Target, a GrpE protein homolog from asterids: MKEKALRSYAEMENVMNRTKREAENSKKFAIQNFVKSLLDVADNMERASSVVKESFSKIDESKDTVGAVPLLKTLLEGVEMTDKQLSEVFKKFGVGKYDPTNEEFDPNKHNAVFQVPDPKKAPGMVAVCLKSGYTLHDRIIRPAEVGVTVAMESTKVD

Starting nanobody: EVQLVESGGGLVQAGESLRLSCAASGSISFAQVAGWYRQPPGKQREGVAAIYKSGTATYAESVKGRFAISKANAKNTVYLQMNSLRPEDTAVYYCKVYIFGKSYWGQGTQVTVSS

Computed backbone of the complex, before any changes:
Amino acid sequence: MKEKALRSYAEMENVMNRTKREAENSKKFAIQNFVKSLLDVADNMERASSVVKESFSKIDESKDTVGAVPLLKTLLEGVEMTDKQLSEVFKKFGVGKYDPTNEEFDPNKHNAVFQVPDPKKAPGMVAVCLKSGYTLHDRIIRPAEVGVTVAMESTKVD
Amino acid sequence: EVQLVESGGGLVQAGESLRLSCAASGSISFAQVAGWYRQPPGKQREGVAAIYKSGTATYAESVKGRFAISKANAKNTVYLQMNSLRPEDTAVYYCKVYIFGKSYWGQGTQVTVSS
Repeated sequence: MKEKALRSYAEMENVMNRTKREAENSKKFAIQNFVKSLLDVADNMERASSVVKESFSKIDESKDTVGAVPLLKTLLEGVEMTDKQLSEVFKKFGVGKYDPTNEEFDPNKHNAVFQVPDPKKAPGMVAVCLKSGYTLHDRIIRPAEVGVTVAMESTKVD
Repeated sequence: EVQLVESGGGLVQAGESLRLSCAASGSISFAQVAGWYRQPPGKQREGVAAIYKSGTATYAESVKGRFAISKANAKNTVYLQMNSLRPEDTAVYYCKVYIFGKSYWGQGTQVTVSS
């Protein structure tokens, strides 16, 4: 009779521990949909920074007669600081960003949206990251969108 | 939404040239990558050439030195210059562009190279 009571107590303890873990995981991932909604904002910040840097490098500063270049530099610094702050907030809440360029393609982490014919690279490699992947803790919440190298186009197609 | 329309396909003799055009309904200056694919009769679609935003181009080995991909941002058009055409180049050619987080395909244009 003590053996049956001890077994029932052990079973109850196992249920309680599993319930605690499930509650902890629910808290851990509660922000998932909110973070997913912010990922396009993060992409747009990164894109804006990149576009401005590229465009600014083409401006002839000696032709700036109205003081536009200093204003653009200040704006670019603000955009870069905002992008960095967003990344730091993401890290604080367990959101990780990954760029799998030059890694092997992994269908669990990557979405192949473009095939790049590059015979100098092994097939099934990530040639370019088109859209960064994101994790929340150890869960992938958005796979990276990538261009992958494919097997050499068929030279045997005759 | 961006629409892509290919043109310039047709029937040609081996050794001749064709230039394919892919006209986009919107700006392609921000396209991260654009490319040309082809689907030979009874075969799977295969990559032919790609051009990155930087202007760097890559080519399948079977077309390297004969084909040239380019883009004209002012005309929102991607080009494929195809020289020294061979019968094995016969396929439906498709344009693909990745821009603003999305991929877009054209409808395809037929290229037929007779011997």

The site combined a helical stretch of the target, bearing Arg47, Val51 and Glu54, with a patch of loop and strand around Phe114, Val116, Val128 and Leu130. All three of the nanobody's CDR loops and some framework residues reached it. Numbering is sequential along each chain, not by an antibody scheme. Every structure here, and every rise, fall or standstill in binding, was computed rather than measured. The best design so far served as the template for each round.

## Round 1: Y98M

In CDR3, Tyr98 packed against the target's Val113 and Leu130 and hydrogen-bonded to Glu145. With methionine there, computed binding went down sharply. No reliable pose emerged, perhaps because a flexible chain replaced neither the flat ring nor its hydroxyl.

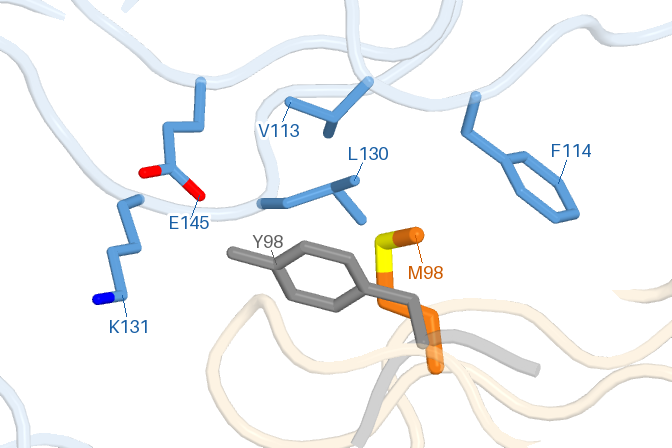
Y98M near the target's Val113, Leu130 and Glu145, with the old side chain gray, the new one orange and target residues blue. Dashes in these pictures mark polar contacts in a single prediction; the text follows the consensus of the predictions, so the two can differ.

## Round 2: T58I

Thr58 in CDR2 lay against the target's Val116 and hydrogen-bonded to the Pro117 backbone. Isoleucine sent computed binding far down. The complex could not be modelled confidently. Isoleucine keeps threonine's branching but lacks its hydroxyl, which probably anchored this contact.

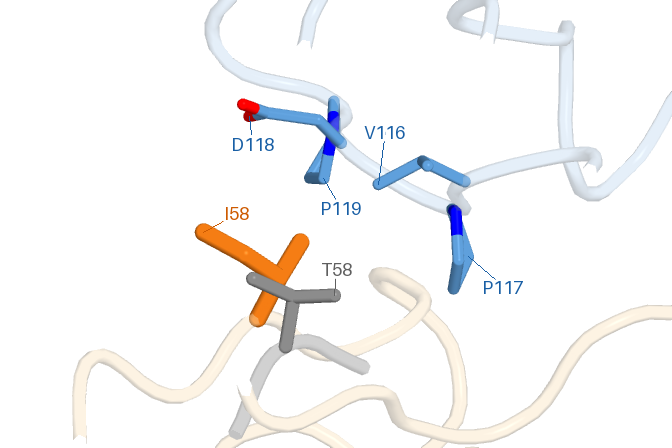
T58I beside the target's Val116, Pro117 and Asp118.

## Round 3: F100V

Phe100 in CDR3 rested on the target's Arg47. Computed binding held steady with valine, and the template was kept. The smaller residue only grazed Arg47, suggesting that this contact contributed little.

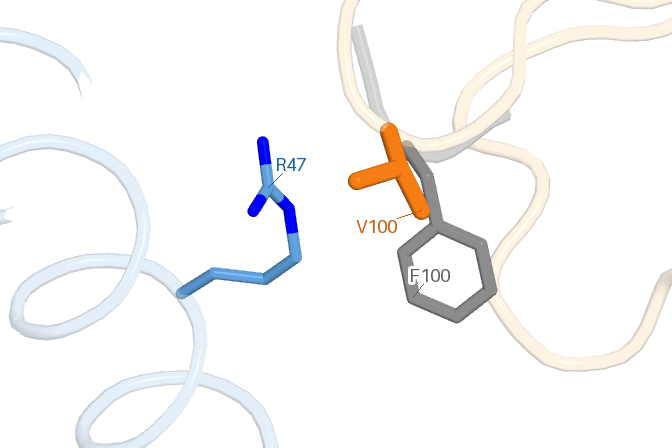
F100V next to the target's Arg47.

## Round 4: K96W

Lys96 in CDR3 hydrogen-bonded to the backbone of the target's Val113 and packed on Phe114. Computed binding went down steeply with tryptophan. No dependable pose was found; a bulky, rigid ring may not fit where the slender lysine reached.

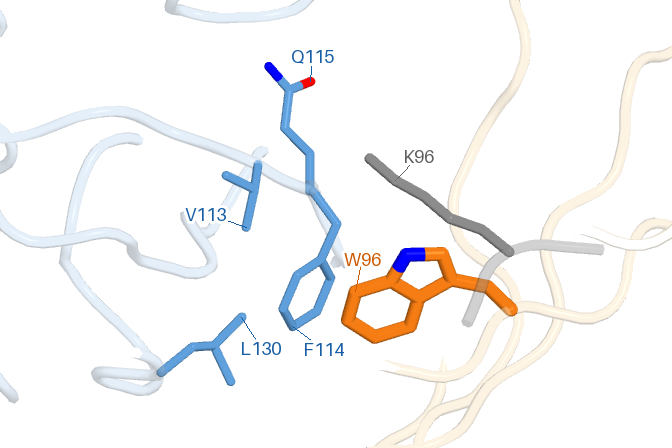
K96W with the target's Val113 and Phe114.

## Round 5: V33A

Val33 in CDR1 touched the target's Phe114 and Leu130. Trimming it to alanine took computed binding a long way down. The pose became uncertain, plausibly because one methyl group left this hydrophobic patch underfilled.

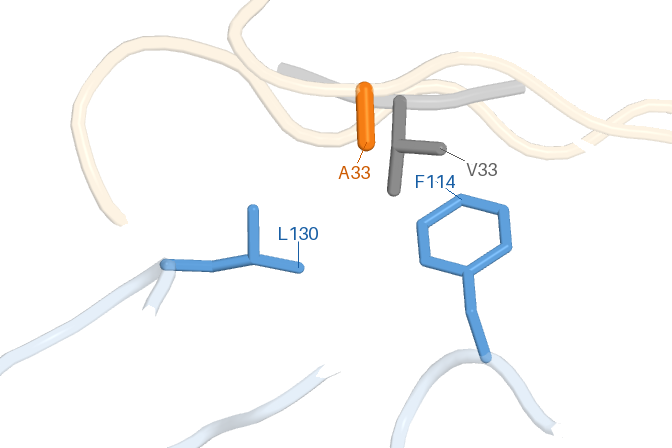
V33A facing the target's Phe114 and Leu130.

## Round 6: F30Q

Phe30 in CDR1 packed on Val51 of the target's helix. With glutamine, computed binding went up, and this design became the template. Gln30 still touched Val51, while the binder's Thr58 gained packing on the target's Asp118. A polar side chain may suit the charged helix, though the contacts do not clearly explain the gain.

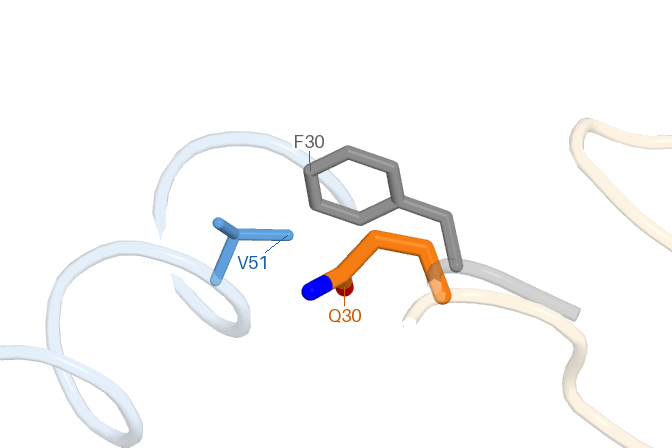
F30Q against the target's Val51.

## Round 7: V33I

This change added one carbon to Val33, which sat on the target's Phe114 and Leu130. Computed binding went up, so isoleucine joined the template. Ile33 kept the same partners and probably filled the space better, consistent with the loss seen for alanine.

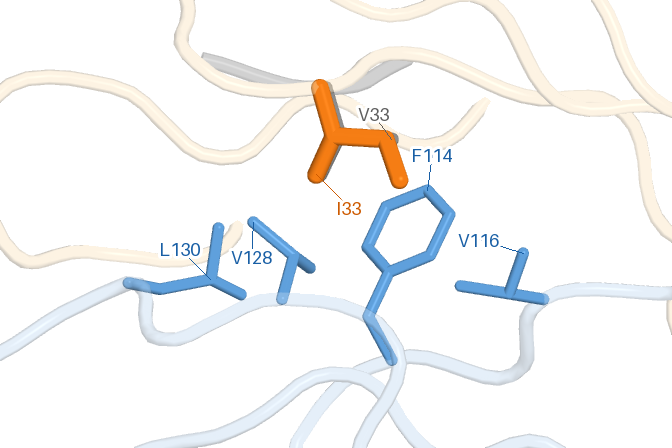
V33I among the target's Phe114, Val116, Val128 and Leu130.

## Round 8: Y59W

Tyr59 in CDR2 shared a backbone-to-backbone hydrogen bond with the target's Pro117. Tryptophan left computed binding about level and was not adopted. The bond survived, as expected of one that uses no side chain, and the binder's Gly101 backbone gained a hydrogen bond to the target's Lys131.

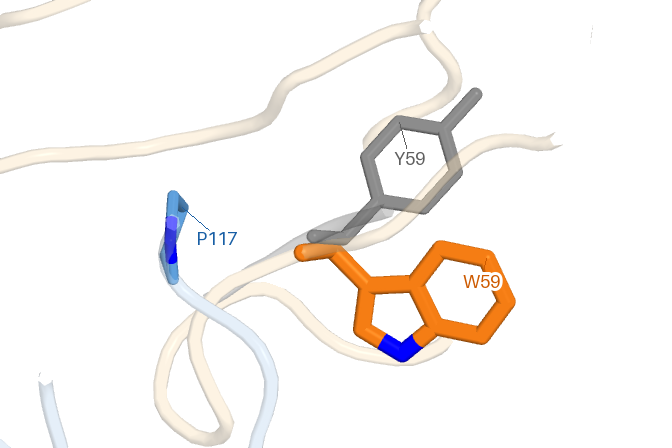
Y59W alongside the target's Pro117.

## Round 9: Y52F

Tyr52 in CDR2 packed on the target's Val128. Without its hydroxyl, computed binding was essentially unchanged, and the template stayed. Phe52 touched the target's Val116 as well as Val128, and the Gly101 bond appeared again. The hydroxyl seemed dispensable in this pose.

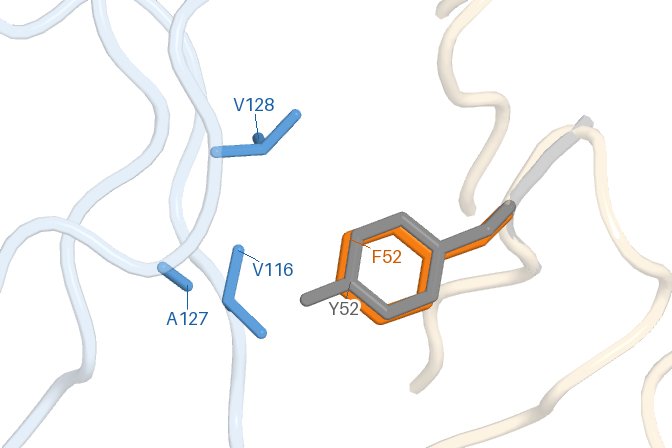
Y52F near the target's Val116, Ala127 and Val128.

## Round 10: G35L

Gly35 in CDR1 scarcely reached the target's Phe114. With leucine, computed binding went down heavily. Leu35 packed on Phe114, and Gln30 gained hydrogen bonds to the target's Ser50 and Glu54. However, the binder's Ile33 traded Leu130 for Val116, and its Tyr37 stopped packing on Phe114 and Gln115. The added bulk apparently displaced useful neighbors.

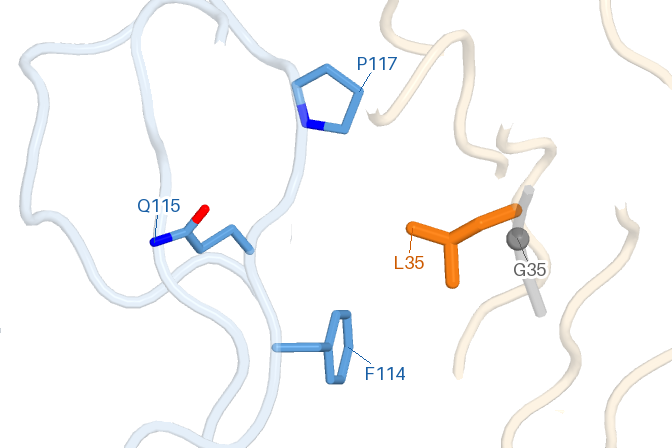
G35L with the target's Phe114, Gln115 and Pro117.

## Round 11: Q30F+I33L+Y59S+S103F

On the target, Gln30 touched Val51, Ile33 covered Phe114 and Leu130, Tyr59 bonded to Pro117, and Ser103 brushed Val113. Computed binding went down for this set, which was dropped. Phe30 kept Val51 and Phe103 packed on Val113, but Leu33 lost Leu130 and Ser59 lost its backbone bond. Undoing round 6 may also have hurt, though no single change can be blamed.

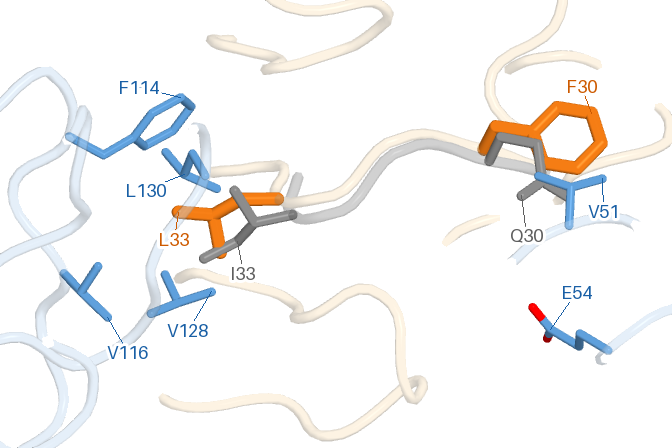
I33L and Q30F near the target's Val51, Phe114 and Leu130.

## Round 12: I33Y+Y52N+K96I+V97S

Ile33, Lys96 and, faintly, Val97 all met the target's Phe114. Ile33 also touched Leu130, Lys96 bonded to Val113, and Tyr52 lay on Val128. Down went computed binding, by a wide margin. No credible pose remained. Crowding at position 33 and the loss of lysine's hydrogen bond are both possible causes.

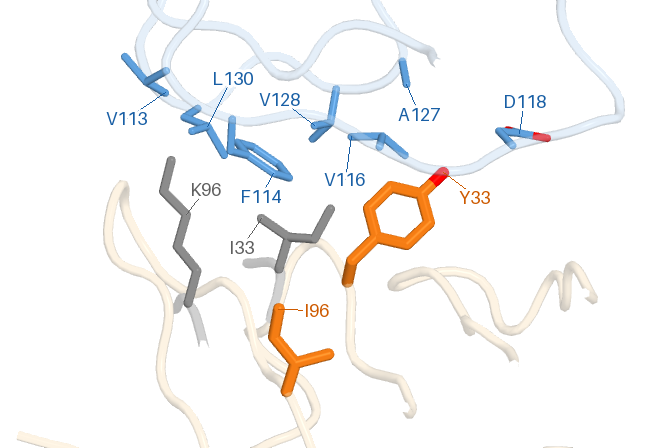
I33Y and K96I around the target's Val113, Phe114 and Leu130.

## Round 13: Y98R

Arginine replaced Tyr98, the partner of the target's Val113, Leu130 and Glu145. Computed binding went far down. Although arginine could in principle pair with Glu145, no trustworthy pose formed. As with methionine, a flexible chain seemed a poor substitute for tyrosine.

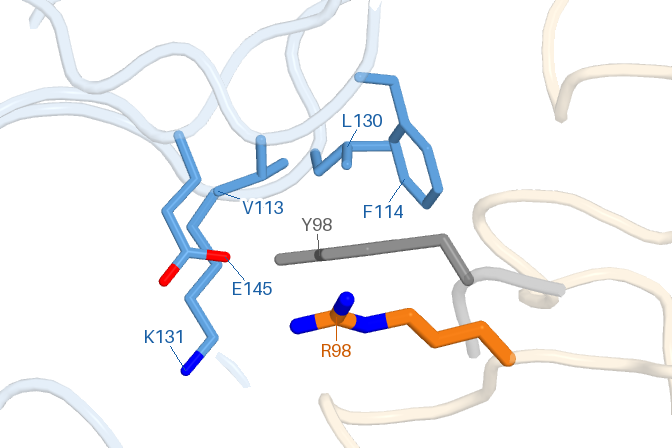
Y98R near the target's Val113, Leu130, Lys131 and Glu145.

## Round 14: A34F+G35L+K53Q+Y98S

Ala34 and Gly35 skimmed the target's Phe114, Lys53 formed a salt bridge with Glu54, and Tyr98 met Val113, Leu130 and Glu145. Together, the changes drove computed binding down severely. The pose shifted: Leu35 packed on Phe114 and Val116, Ser98 touched Phe114 and Leu130, and Phe34 found no lasting partner. The salt bridge and the Glu145 bond vanished, and either loss may have contributed.

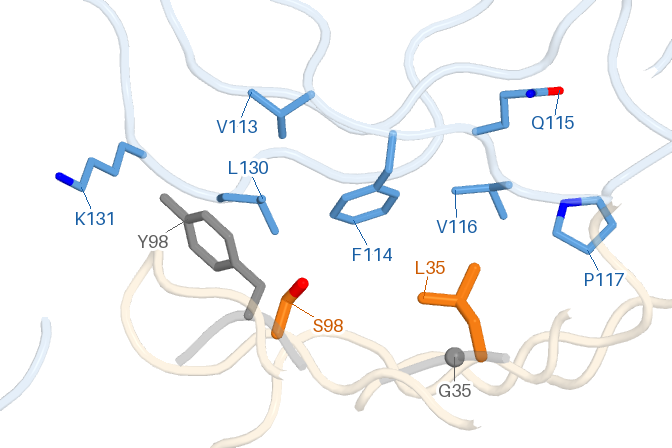
Y98S and G35L with the target's Phe114, Val116 and Leu130.

## Round 15: Q30L+G35L+Y59W+K102E

Gln30 lay on the target's Val51, Gly35 grazed Phe114, and Tyr59 bonded to Pro117, while Lys102 had no stable partner. Computed binding went up, and all four changes entered the template.

In a shifted pose, Leu30 packed on the target's Ser50 and Glu54, Leu35 on Phe114, and Trp59 on Lys120, keeping its backbone bond. Glu102 made no consistent contact. The binder's Ser27 and Ser29 gained hydrogen bonds to Glu54, Ile33 moved from Leu130 to Val116, and Tyr37 lost its packing on Phe114 and its bond to Gln115.

Alone, G35L had been harmful and Y59W neutral, so the gain probably depended on the combination. Neither Q30L nor K102E was tested separately.

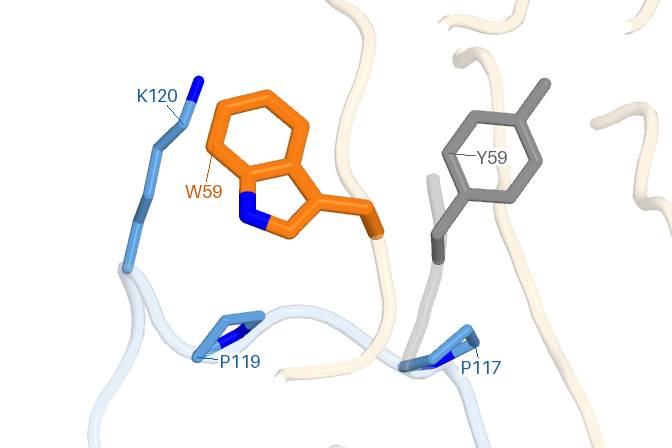
Y59W beside the target's Pro117, Pro119 and Lys120.

## Round 16: S29G+I33D+W59F+Y98F

Ser29 bonded to the target's Glu54, Ile33 covered Phe114, Val116 and Val128, Trp59 met Pro117 and Lys120, and Tyr98 packed on Phe114 and Leu130. Computed binding went down drastically. The pose could no longer be placed with confidence. Burying aspartate's charge among hydrophobic residues is a likely cause, though it was not isolated.

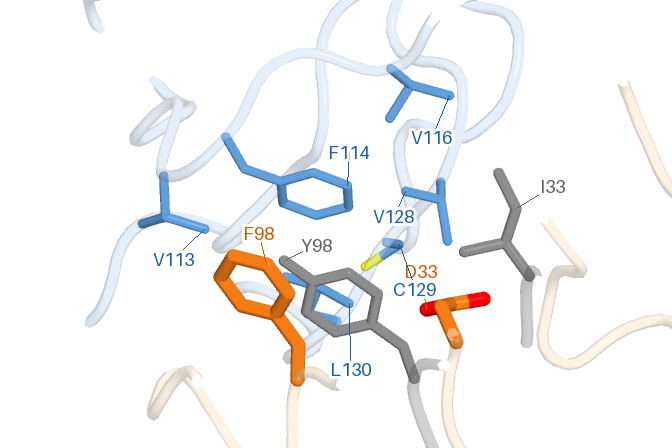
I33D and Y98F among the target's Phe114, Val116, Val128 and Leu130.

## Round 17: A50P

Ala50 in CDR2 lightly touched the target's Val116 and Pro117. Computed binding hardly moved with proline, so alanine stayed. Pro50 packed on both residues and its neighbors added packing, but the binder's Thr58 lost a hydrogen bond to the target's Asp118, perhaps cancelling the benefit.

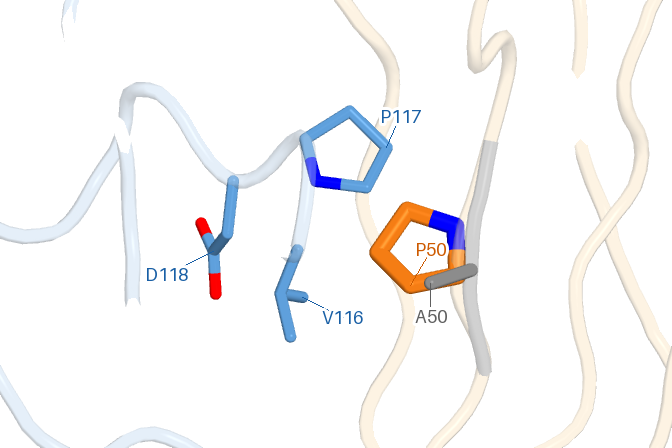
A50P facing the target's Val116, Pro117 and Asp118.

## The resulting design

The best design came from round 15 and differed from the start by F30L+V33I+G35L+Y59W+K102E. Its computed binding was far higher than the start's, and its interface was confidently modelled.

Final sequence: EVQLVESGGGLVQAGESLRLSCAASGSISLAQIALWYRQPPGKQREGVAAIYKSGTATWAESVKGRFAISKANAKNTVYLQMNSLRPEDTAVYYCKVYIFGESYWGQGTQVTVSS

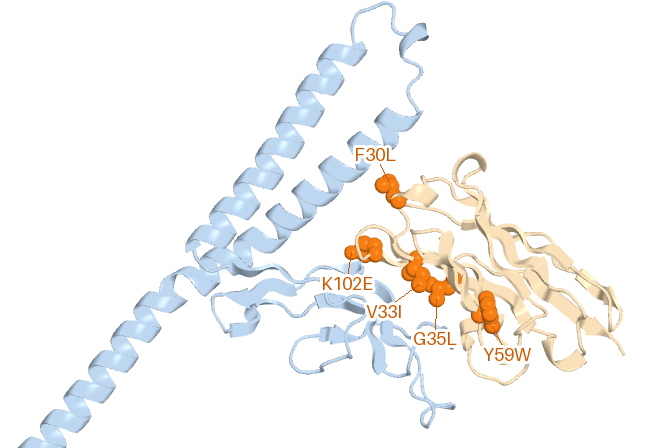
The whole final complex, with the target pale blue, the binder pale orange and side chains that differ from the start as orange spheres.

## What the target wants

The predictions favored hydrophobic cover for the target's Phe114, Val116, Val128 and Leu130, chiefly from isoleucine at binder position 33 and tyrosine at 98. Leucine at 35 was favorable only alongside the other round 15 changes.

Along the target's loop from Pro117 to Lys120, they favored a hydrogen-bonding threonine at binder position 58 and an aromatic residue at 59 with its backbone bond intact. At the helix, the best design placed Leu30 against the target's Ser50 and Glu54, with Ser27 and Ser29 bonding to Glu54. Binder positions 50, 52 and 100 tolerated the substitutions tried singly.

The predictions argued against shrinking position 33, probably against charging it, and against flexible chains at 98, isoleucine at 58 or tryptophan at 96. Extra contacts alone did not guarantee better computed binding, especially when existing ones were lost.